# Tuning an antibody Fv against ADP-ribosylation/crystallin J1

The starting design was an antibody Fv that sat against ADP-ribosylation/crystallin J1 mainly through the loops of its heavy chain (HC), with support from its light chain (LC).

Target sequence: MKSDRTAQTPPTTTLWRPTGPQELALVEAADWRAWPPRLPEQPIFYPVLNEDYAIRIARDWNVPASGVGYVTRFEADTAFLARYPVQQAGGRTILELWVPAEELGEFNRHIVGRIEVVHEFRPQS

Starting design: VH: EVQLVQSGAEVKKPGSSVKVSCKASGGSEETYSDSWVRQAPGQGLEWMGVINPLFGTTNYAQKFQGRVTITADESTSTAYMELSSLRSEDTAVYYCARSYGTGTAFFSWGQGTLVTVSS VL: NFMLTQPHSVSESPGKTVTISCTRSSGSITDSSVQWYQQRPGSAPTTVIYETKRRLSGVPDRFSGSIDSSSNSASLTISGLKTEDEADYYCQSYDDDNDEIVFGGGTKLTVL

A model of the two together, with the target as the first chain:
């Protein structure tokens, strides 16, 4: 029987998401396997394709807004992600995907492994 | 959910300036940009400009270049639009509107601020 | 610099279907997404359609967005018209060359 599904995984793409303590608590409550549903007036989930962009948001946006900023990292099936055109703003490293709220449940099922916190930023005194 | 609450109506004389505020409340952790859109009585929507606080950048519609200044105070979650050298055709309802990430769609709108310019 | 042209007004009876067009004057309608907003008298606009054909949560599925490359236009289609749909409707896109938001002139929908 060939039940070892982890030995022959499809190609994955690394994604990052800068976030604050409120969203991170919900990710933790989902055992680090899923992003929470979107609010009605925020119908798009924005993972990013560059770690430096995520760091900039966590440090320069989340810290002032929430007192702490996190950079998370996760893998998702590359073939599934092909449905989302990469969106660019500013320089060549400012890259994100736009995942509509109604597709987030399916997106979560294409996350491979766990969502990991890879940076934490706090205010300097 | 994010709510955008604007300052109250204003009556101004020609040649003066007005500064309208837009305060955000709610638990949004997404990056955003705030635009200002106006609507003269009986007219359509007219985009004036945008501020992106993450990049520290503003961009103004060519029509308003030199008269409009858009700023933000991140400590109070408030954006501001100042329009100078007012004339009667600047009488309008002024809206703030929020887009998220790199998107150009507006998903939240303020309630509007009537600015009346009369002699 | 491009313009988005909408009919000034459209009308139709309850239960019927109406289509509101939004024609782009230069460049391709497919170059940027098209949004649609509803504005009732005395109220701020609200978002109906984003990214050309996606409905915002809470918007009835009788509202739909589409594009037609051959006429260089986007359309908002409202089926099963109700009297509550009577409002002004604006299309909106983005001018990449000038970094500006562009609104259509607006369409008054009357439900007779």
């Amino acid at each position: 029987m060939k039940s070892d599904r982890t030995a022959q995984t499809p190609p994955t793409t690394t994604l990052w998401r800068p976030t604050g303590p409120q969203e991170l608590a919900l990710v933790e409550a989902a055992d680090w396997r899923a992003w929470p549903p979107r609010l009605p007036e925020q119908p798009i989930f924005y993972p990013v394709l560059n770690e430096d962009y995520a760091i900039r948001i966590a440090r320069d946006w989340n810290v002032p807004a929430s007192g702490v900023g996190y950079v998370t990292r996760f893998e998702a099936d590359t073939a599934f992600l092909a449905r989302y055109p990469v969106q660019q703003a500013g320089g060549r490293t400012i890259l994100e995907l736009w995942v509509p709220a109604e597709e987030l449940g399916e997106f979560n099922r294409h996350i491979v492994g766990r969502i990991e916190v890879v940076h934490e930023f706090r205010p300097q005194s | 959910e994010v709510q955008l609450v604007q300052s109250g109506a204003e009556v101004k004389k020609p040649g003066s300036s007005v500064k309208v505020s837009c305060k955000a409340s709610g638990g949004s952790e997404e990056t955003y940009s705030d635009s200002w859109v106006r609507q003269a009585p009986g007219q359509g929507l007219e985009w004036m400009g945008v501020i992106n606080p993450l990049f520290g950048t503003t961009n103004y519609a060519q029509k308003f270049q030199g008269r409009v200044t858009i700023t933000a105070d991140e400590s109070t979650s408030t954006a501001y639009m100042e329009l100078s050298s007012l004339r009667s055709e600047d009488t309008a309802v002024y809206y703030c509107a929020r887009s998220y990430g790199t998107g150009t769609a507006f998903f939240s709108w303020g309630q509007g601020t009537l600015v009346t310019v009369s002699s | 610099n491009f313009m988005l042209t909408q009919p000034h007004s459209v009308s139709e009876s309850p239960g019927k279907t109406v289509t509101i067009s939004c024609t782009r004057s230069s460049g391709s309608i497919t170059d940027s997404s098209v949004q649609w907003y509803q504005q009732r008298p005395g109220s701020a606009p609200t978002t109906v359609i984003y990214e050309t054909k996606r409905r915002l949560s809470g918007v009835p599925d009788r509202f739909s967005g589409s594009i037609d490359s051959s006429s260089n236009s986007a359309s908002l289609t409202i089926s099963g018209l109700k009297t509550e749909d009577e409002a002004d409707y604006y299309c909106q896109s983005y001018d990449d060359d000038n970094d500006e938001i562009v609104f259509g002139g607006g369409t008054k929908l009357t439900v007779l």

Numbering is sequential along each chain and follows no antibody scheme. All structures were computed, and every effect on binding was judged from a predicted interface, never measured.

HC Thr31, Tyr32, Pro53 and Leu54 gathered around Trp61 on a target helix, while HC Glu30 formed salt bridges with target Arg17 and Arg38. CDR-H3 reached from the target loop bearing Gln42 and Tyr46 to the strand residues Ala89 and Glu96. CDR-L2 met target Trp98, Pro100 and the acidic pair Glu102 and Glu103.

Each variant was built on and compared with the best design so far, called the incumbent.

## HC P53L, T102V and F107D

HC Pro53 lay against target Trp61, and HC Phe107 against Pro43 and Ile44. HC Thr102 touched target Ala89 and hydrogen-bonded to Glu96 and Trp98.

With all three mutated, the variant ranked worse, and the starting design remained the incumbent. No reliable pose emerged, so the loss could not be traced to a particular contact or mutation.

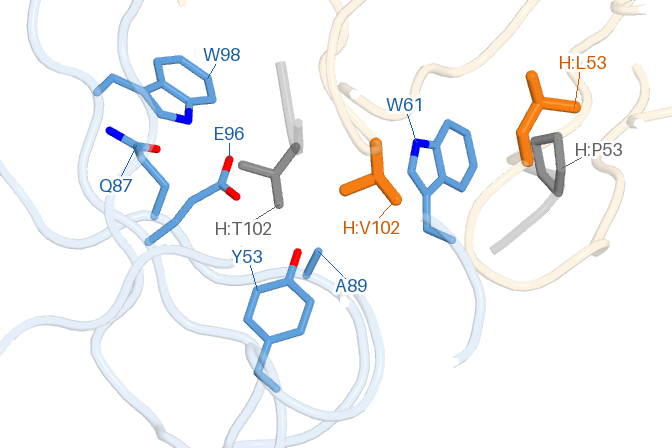
HC T102V and P53L are overlaid on the earlier pose near target Trp61, Glu96 and Trp98, with old side chains gray, new ones orange and target residues blue. Each close-up shows one of several predicted models, with close polar atoms joined by dashes; only those that persist from model to model count as bonds in the text.

## HC T31N

HC Thr31 rested on target Ile57 and Trp61. Predicted affinity fell with asparagine, and the mutation was dropped. The complex was too uncertain to inspect, but threonine's methyl group may have suited this nonpolar patch better than an amide.

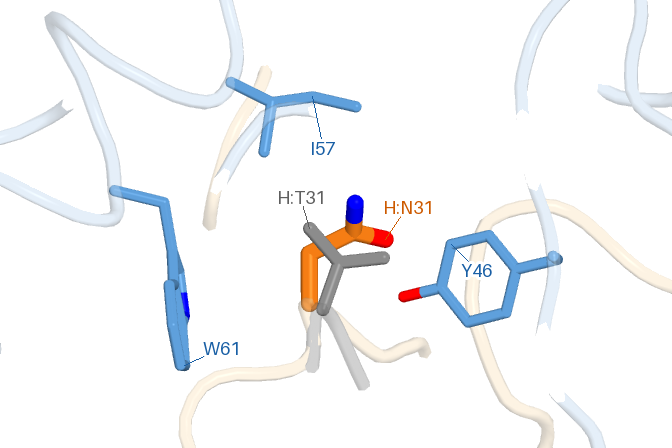
HC T31N is shown with target Tyr46, Ile57 and Trp61.

## HC T102V

HC Thr102, the hydrogen-bonding partner of target Glu96 and Trp98, was now changed alone. The variant ranked better and became the incumbent.

Valine kept the backbone hydrogen bond to target Glu96, gave up the side-chain bonds, and packed against Gln87, Ala89, Glu96 and Trp98. It has threonine's shape with a methyl in place of the hydroxyl, so nonpolar packing probably outweighed the lost bonds. The accompanying mutations had evidently masked this benefit in the first variant.

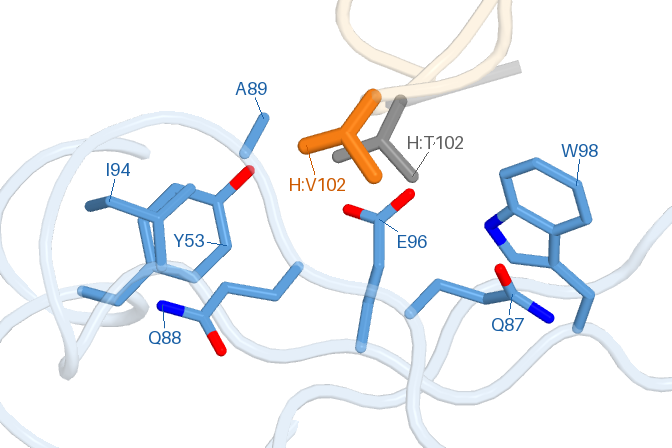
HC T102V appears among target Gln87, Ala89, Glu96 and Trp98.

## HC Y32N

The ring of HC Tyr32 leaned on target Trp61. Its replacement was predicted to destabilize the complex and was not kept.

Asparagine only grazed Trp61. Nearby, HC Glu29 and Thr31 gained hydrogen bonds to the target, but these apparently could not repay the lost aromatic packing.

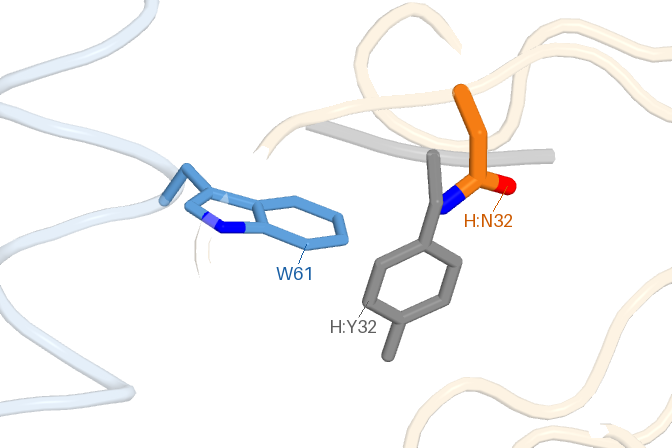
HC Y32N is drawn beside target Trp61.

## HC P53K and Y100E with LC L56F

HC Pro53 contacted target Trp61, HC Tyr100 lay on Gln42 and Tyr46, and LC Leu56 met Pro43. The triple variant ranked far worse, leaving the incumbent in place.

It could not be positioned with confidence. Putting charges at packing sites may have been costly, although no mutation was isolated.

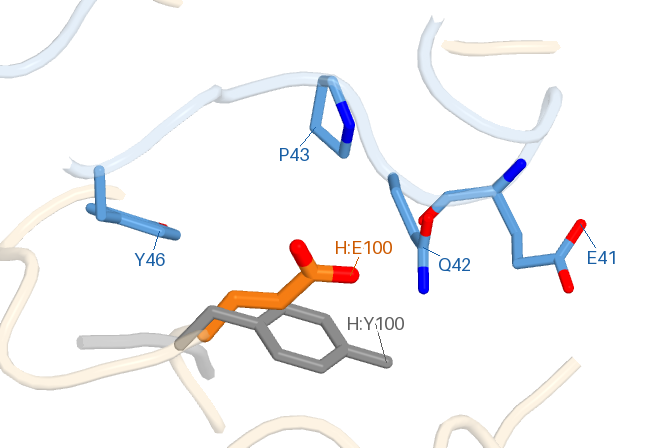
HC Y100E is shown near target Glu41, Gln42, Pro43 and Tyr46.

## HC S28I and T31S

HC Ser28 hydrogen-bonded to target Gln42, and HC Thr31 sat on Ile57 and Trp61. Predicted affinity fell sharply when both changed, and the pair was discarded.

There was no dependable structure to examine. Serine, like asparagine earlier, lacks threonine's methyl group, but isoleucine's inability to make a side-chain hydrogen bond could also have mattered.

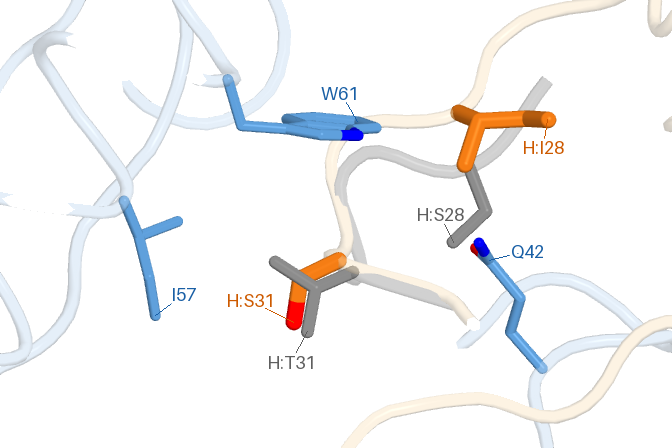
HC S28I and T31S appear with target Gln42, Ile57 and Trp61.

## HC P53L

Leucine again replaced HC Pro53 beside target Trp61, this time as the only mutation. It was expected to hurt badly, and the incumbent stood.

The binding geometry was unresolved, so contacts offered no explanation. Proline restricts the backbone and may have held CDR-H2 in a useful shape, which would fit the losses in every variant that replaced it.

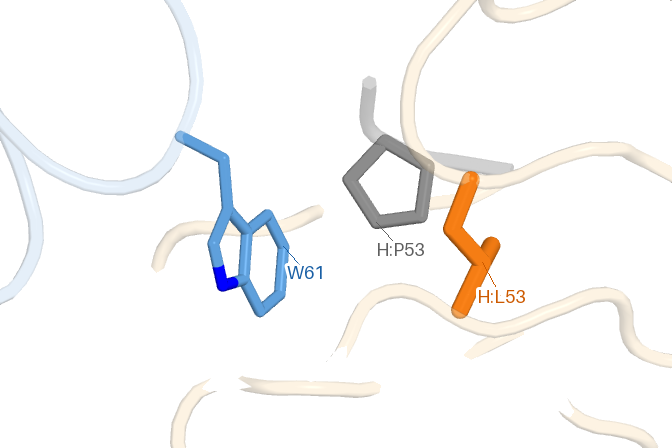
HC P53L is drawn next to target Trp61.

## HC N52F with LC E51D and R54Y

HC Asn52 had no consistent target contact. LC Glu51 touched target Trp98, while LC Arg54 lay on Pro100 and formed salt bridges with Glu102 and Glu103. Together, these mutations raised predicted affinity greatly, and all were carried forward.

HC Phe52 reached target Ala89 and Gly90, and LC Asp51 met Pro85. LC Tyr54 packed against target Pro100 and Glu103 and hydrogen-bonded to the latter. CDR-H1 also gained hydrogen bonds to target Tyr46 and Trp61. Added aromatic packing plausibly outweighed the salt bridges, which often contribute little when exposed to water, but the credit belonged to the whole set.

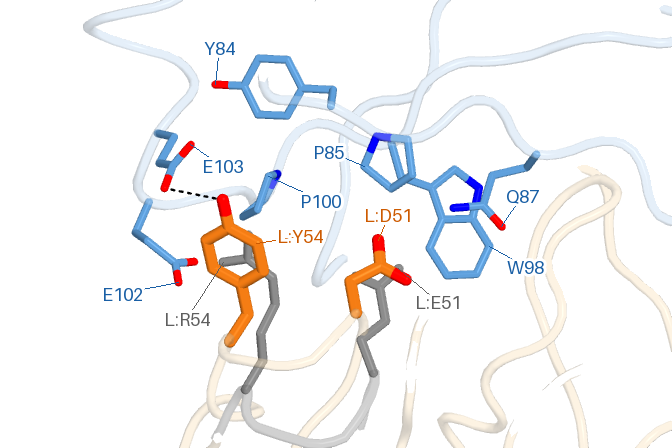
LC R54Y and E51D are shown with target Pro85, Trp98, Pro100, Glu102 and Glu103.

## HC E29D

HC Glu29 hydrogen-bonded to target Trp61 through its backbone. With aspartate, predicted affinity was essentially unchanged, and the incumbent was retained. The same bond persisted, presumably because it did not depend on side-chain length.

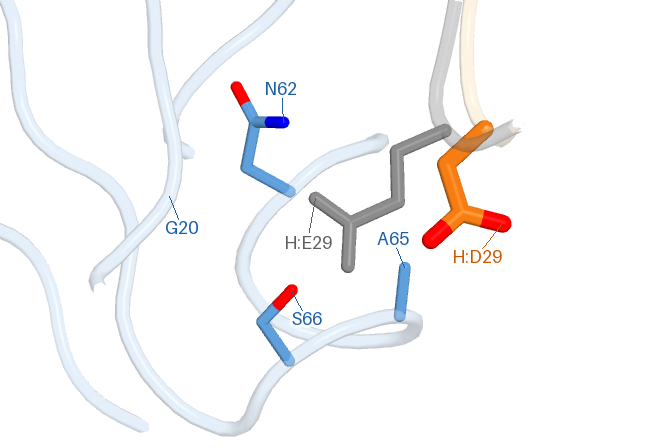
HC E29D appears near target Gly20, Asn62, Ala65 and Ser66.

## HC V102G

HC Val102 now nestled against target Gly90, Ile94 and Glu96, with backbone hydrogen bonds to Ala89 and Glu96. The glycine variant ranked worse, so valine stayed.

The backbone bonds survived while the packing vanished. This again suggested that the nonpolar side chain mattered, though glycine's flexibility may have added a cost.

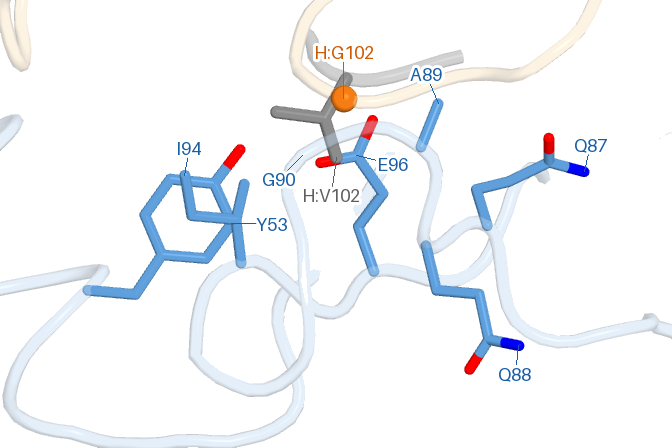
HC V102G is drawn with target Ala89, Gly90, Ile94 and Glu96.

## LC Y94N and D96T

In CDR-L3, LC Tyr94 contacted target Ala89, and LC Asp96 brushed Gln88. The pair of mutations was predicted to stabilize the complex and entered the incumbent.

Neither new residue held a steady contact. HC Val102 exchanged its backbone bond with target Ala89 for packing there and lost touch with Gly90. CDR-H3 may have settled differently, but the contacts did not clearly explain the gain.

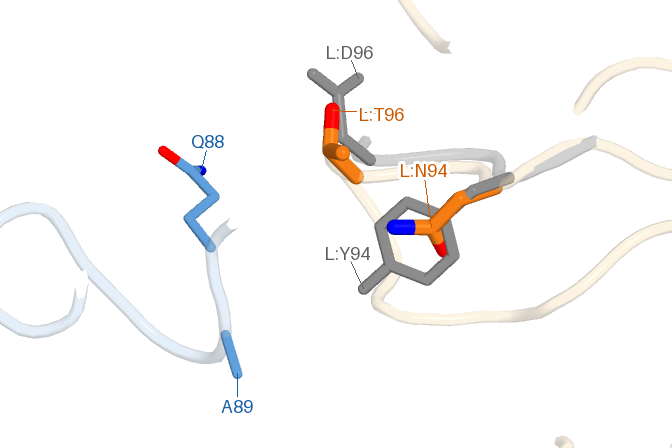
LC Y94N and D96T are shown beside target Gln88 and Ala89.

## HC F107W

HC Phe107 lay against target Pro43 and Trp98. Enlarging it to tryptophan lowered predicted affinity, and phenylalanine was kept.

Tryptophan retained those partners and added target Ile44, while HC Pro53 lost contact with Trp61. The larger ring may have shifted the Fv, gaining local contact at the expense of fit elsewhere.

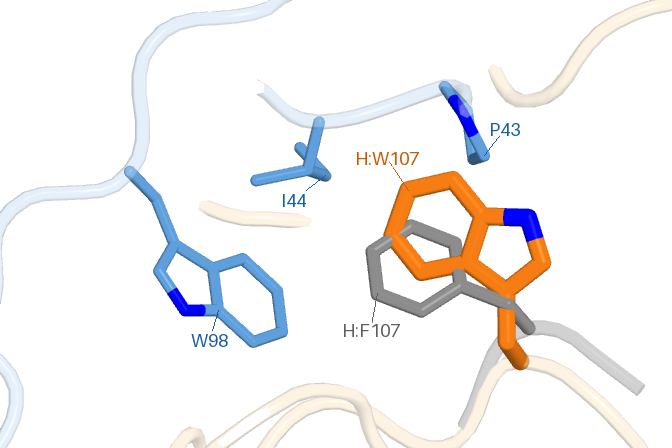
HC F107W appears with target Pro43, Ile44 and Trp98.

## HC E29S and V102E

HC Glu29 touched target Ala65 and made its backbone bond to Trp61. HC Val102 fitted among target Gln87, Gln88, Ala89, Ile94 and Glu96. The double variant ranked far worse and was set aside.

HC Ser29 kept the backbone bond but lost target Ala65. HC Glu102 packed against target Tyr53 and Ile94 and hydrogen-bonded to Ala89, Gly90 and Glu96. Partly burying a carboxylate near the acidic Glu96 was a plausible penalty, although the mutations were not separated.

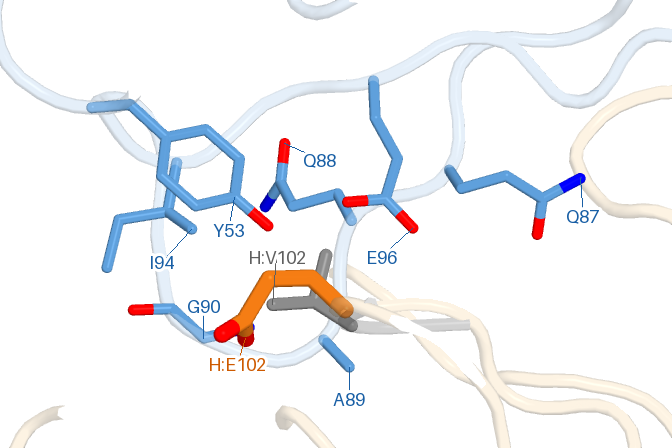
HC V102E is drawn among target Tyr53, Ala89, Gly90, Ile94 and Glu96.

## HC G101A

HC Gly101 made only glancing contact with target Tyr46, Tyr53 and Glu96. Alanine was predicted to destabilize the complex severely and was not adopted.

No trustworthy pose resulted. The loop may have needed the close approach or unusual backbone angles that glycine permits, so sparse contact was a poor guide to tolerance.

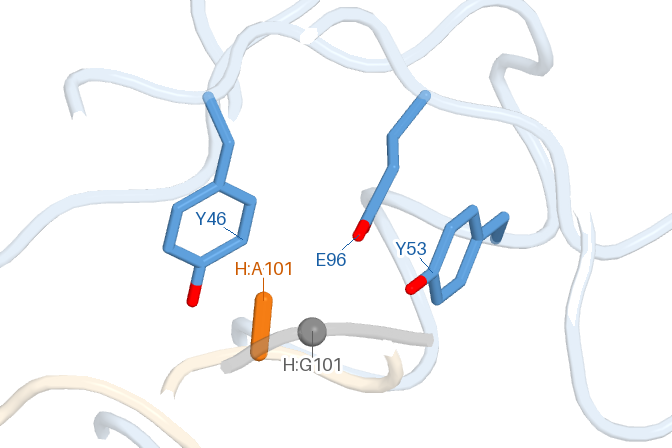
HC G101A is shown with target Tyr46, Tyr53 and Glu96.

## HC S99I and G101Y with LC D51Q

HC Ser99 skimmed target Trp98, HC Gly101 lightly touched Tyr46, Tyr53 and Glu96, and LC Asp51 hydrogen-bonded to Gln87. Predicted affinity dropped steeply, and none of the mutations was kept.

HC Ile99 found no lasting partner. HC Tyr101 packed against target Tyr46, Val48, Ile57 and Glu96, while LC Gln51 kept the Gln87 bond and added Pro85 and Trp98. However, HC Glu30 and Thr31 lost their hold on target Tyr46. Bulk at HC position 101 may have disturbed that arrangement, consistent with the alanine result, but the other mutations could have contributed.

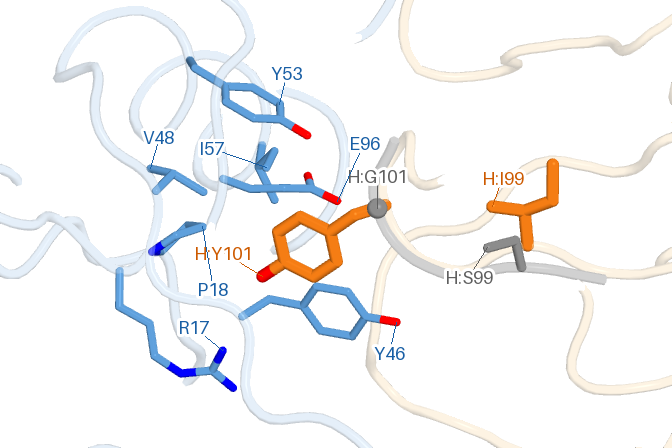
HC G101Y and S99I appear near target Tyr46, Val48, Ile57 and Glu96.

## HC E30M

HC Glu30 formed a salt bridge with target Arg38 and rested on Tyr46. The methionine variant ranked about level with the incumbent and did not replace it.

Methionine lay along target Gln42, Ile44 and Tyr46, so new packing may have roughly offset the lost charge pair.

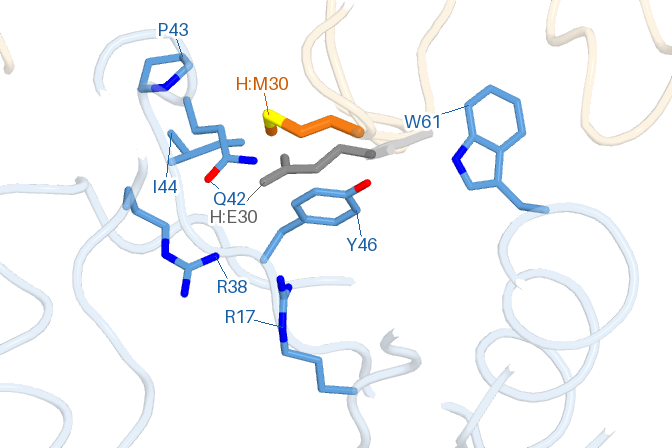
HC E30M is drawn with target Arg38, Gln42, Ile44 and Tyr46.

## LC Y54N and L56V

LC Tyr54 covered target Pro100 and Glu103, whereas LC Leu56 scarcely reached Pro43. Shrinking both was expected to hurt greatly, and the incumbent held.

LC Asn54 kept only faint contact with the tyrosine's partners, and LC Val56 had no regular contact. Loss of the ring's packing seemed the likelier cause, though it was not tested alone.

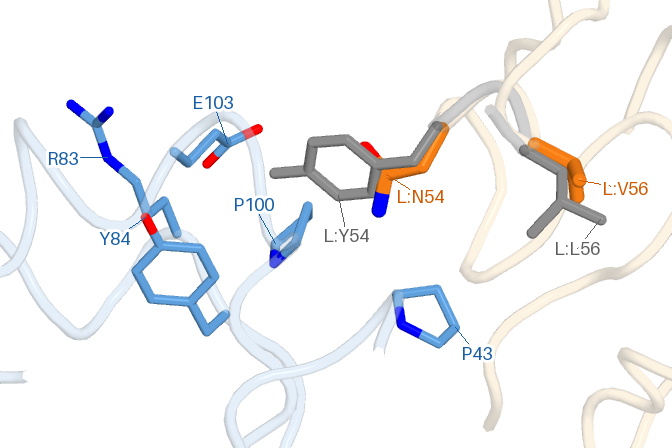
LC Y54N and L56V are shown near target Pro43, Pro100 and Glu103.

## The resulting design

The best design carried HC N52F and T102V with LC E51D, R54Y, Y94N and D96T. It ranked far better than the start, and its interface was predicted with confidence.

Final design: VH: EVQLVQSGAEVKKPGSSVKVSCKASGGSEETYSDSWVRQAPGQGLEWMGVIFPLFGTTNYAQKFQGRVTITADESTSTAYMELSSLRSEDTAVYYCARSYGVGTAFFSWGQGTLVTVSS VL: NFMLTQPHSVSESPGKTVTISCTRSSGSITDSSVQWYQQRPGSAPTTVIYDTKYRLSGVPDRFSGSIDSSSNSASLTISGLKTEDEADYYCQSNDTDNDEIVFGGGTKLTVL

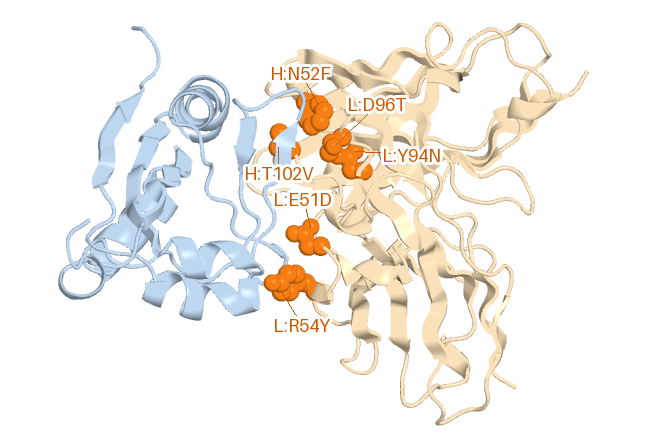
The whole final complex shows the target in pale blue and the binder in pale orange, with side chains that differ from the start as orange spheres.

## What the predictions favored

Around target Ile57 and Trp61, the predictions favored keeping HC Thr31, the aromatic Tyr32 and the rigid Pro53. The nonpolar HC Leu54 and Phe55 lay on the same helix but were never varied.

Against the target strands bearing Ala89, Ile94 and Glu96, they favored a compact nonpolar side chain at HC position 102, where valine outranked threonine and glycine. Glycine was preferred at HC position 101, and phenylalanine over tryptophan at HC position 107, beside target Pro43 and Trp98.

The favored light chain placed an aromatic ring, LC Tyr54, on target Pro100 and Glu103, and a short polar residue, LC Asp51, by Gln87. These were supported only as a group with HC Phe52, whose initial contacts did not persist in the final model. LC Asn94 and Thr96 were likewise favored only as a pair.

HC positions 29 and 30 tolerated aspartate and methionine, respectively, without predicted gain. The predictions argued against stripping aromatic packing, replacing HC Pro53 or adding bulk at HC Gly101. Less directly, through combined mutations, they also argued against placing charges at the packing positions of CDR-H3.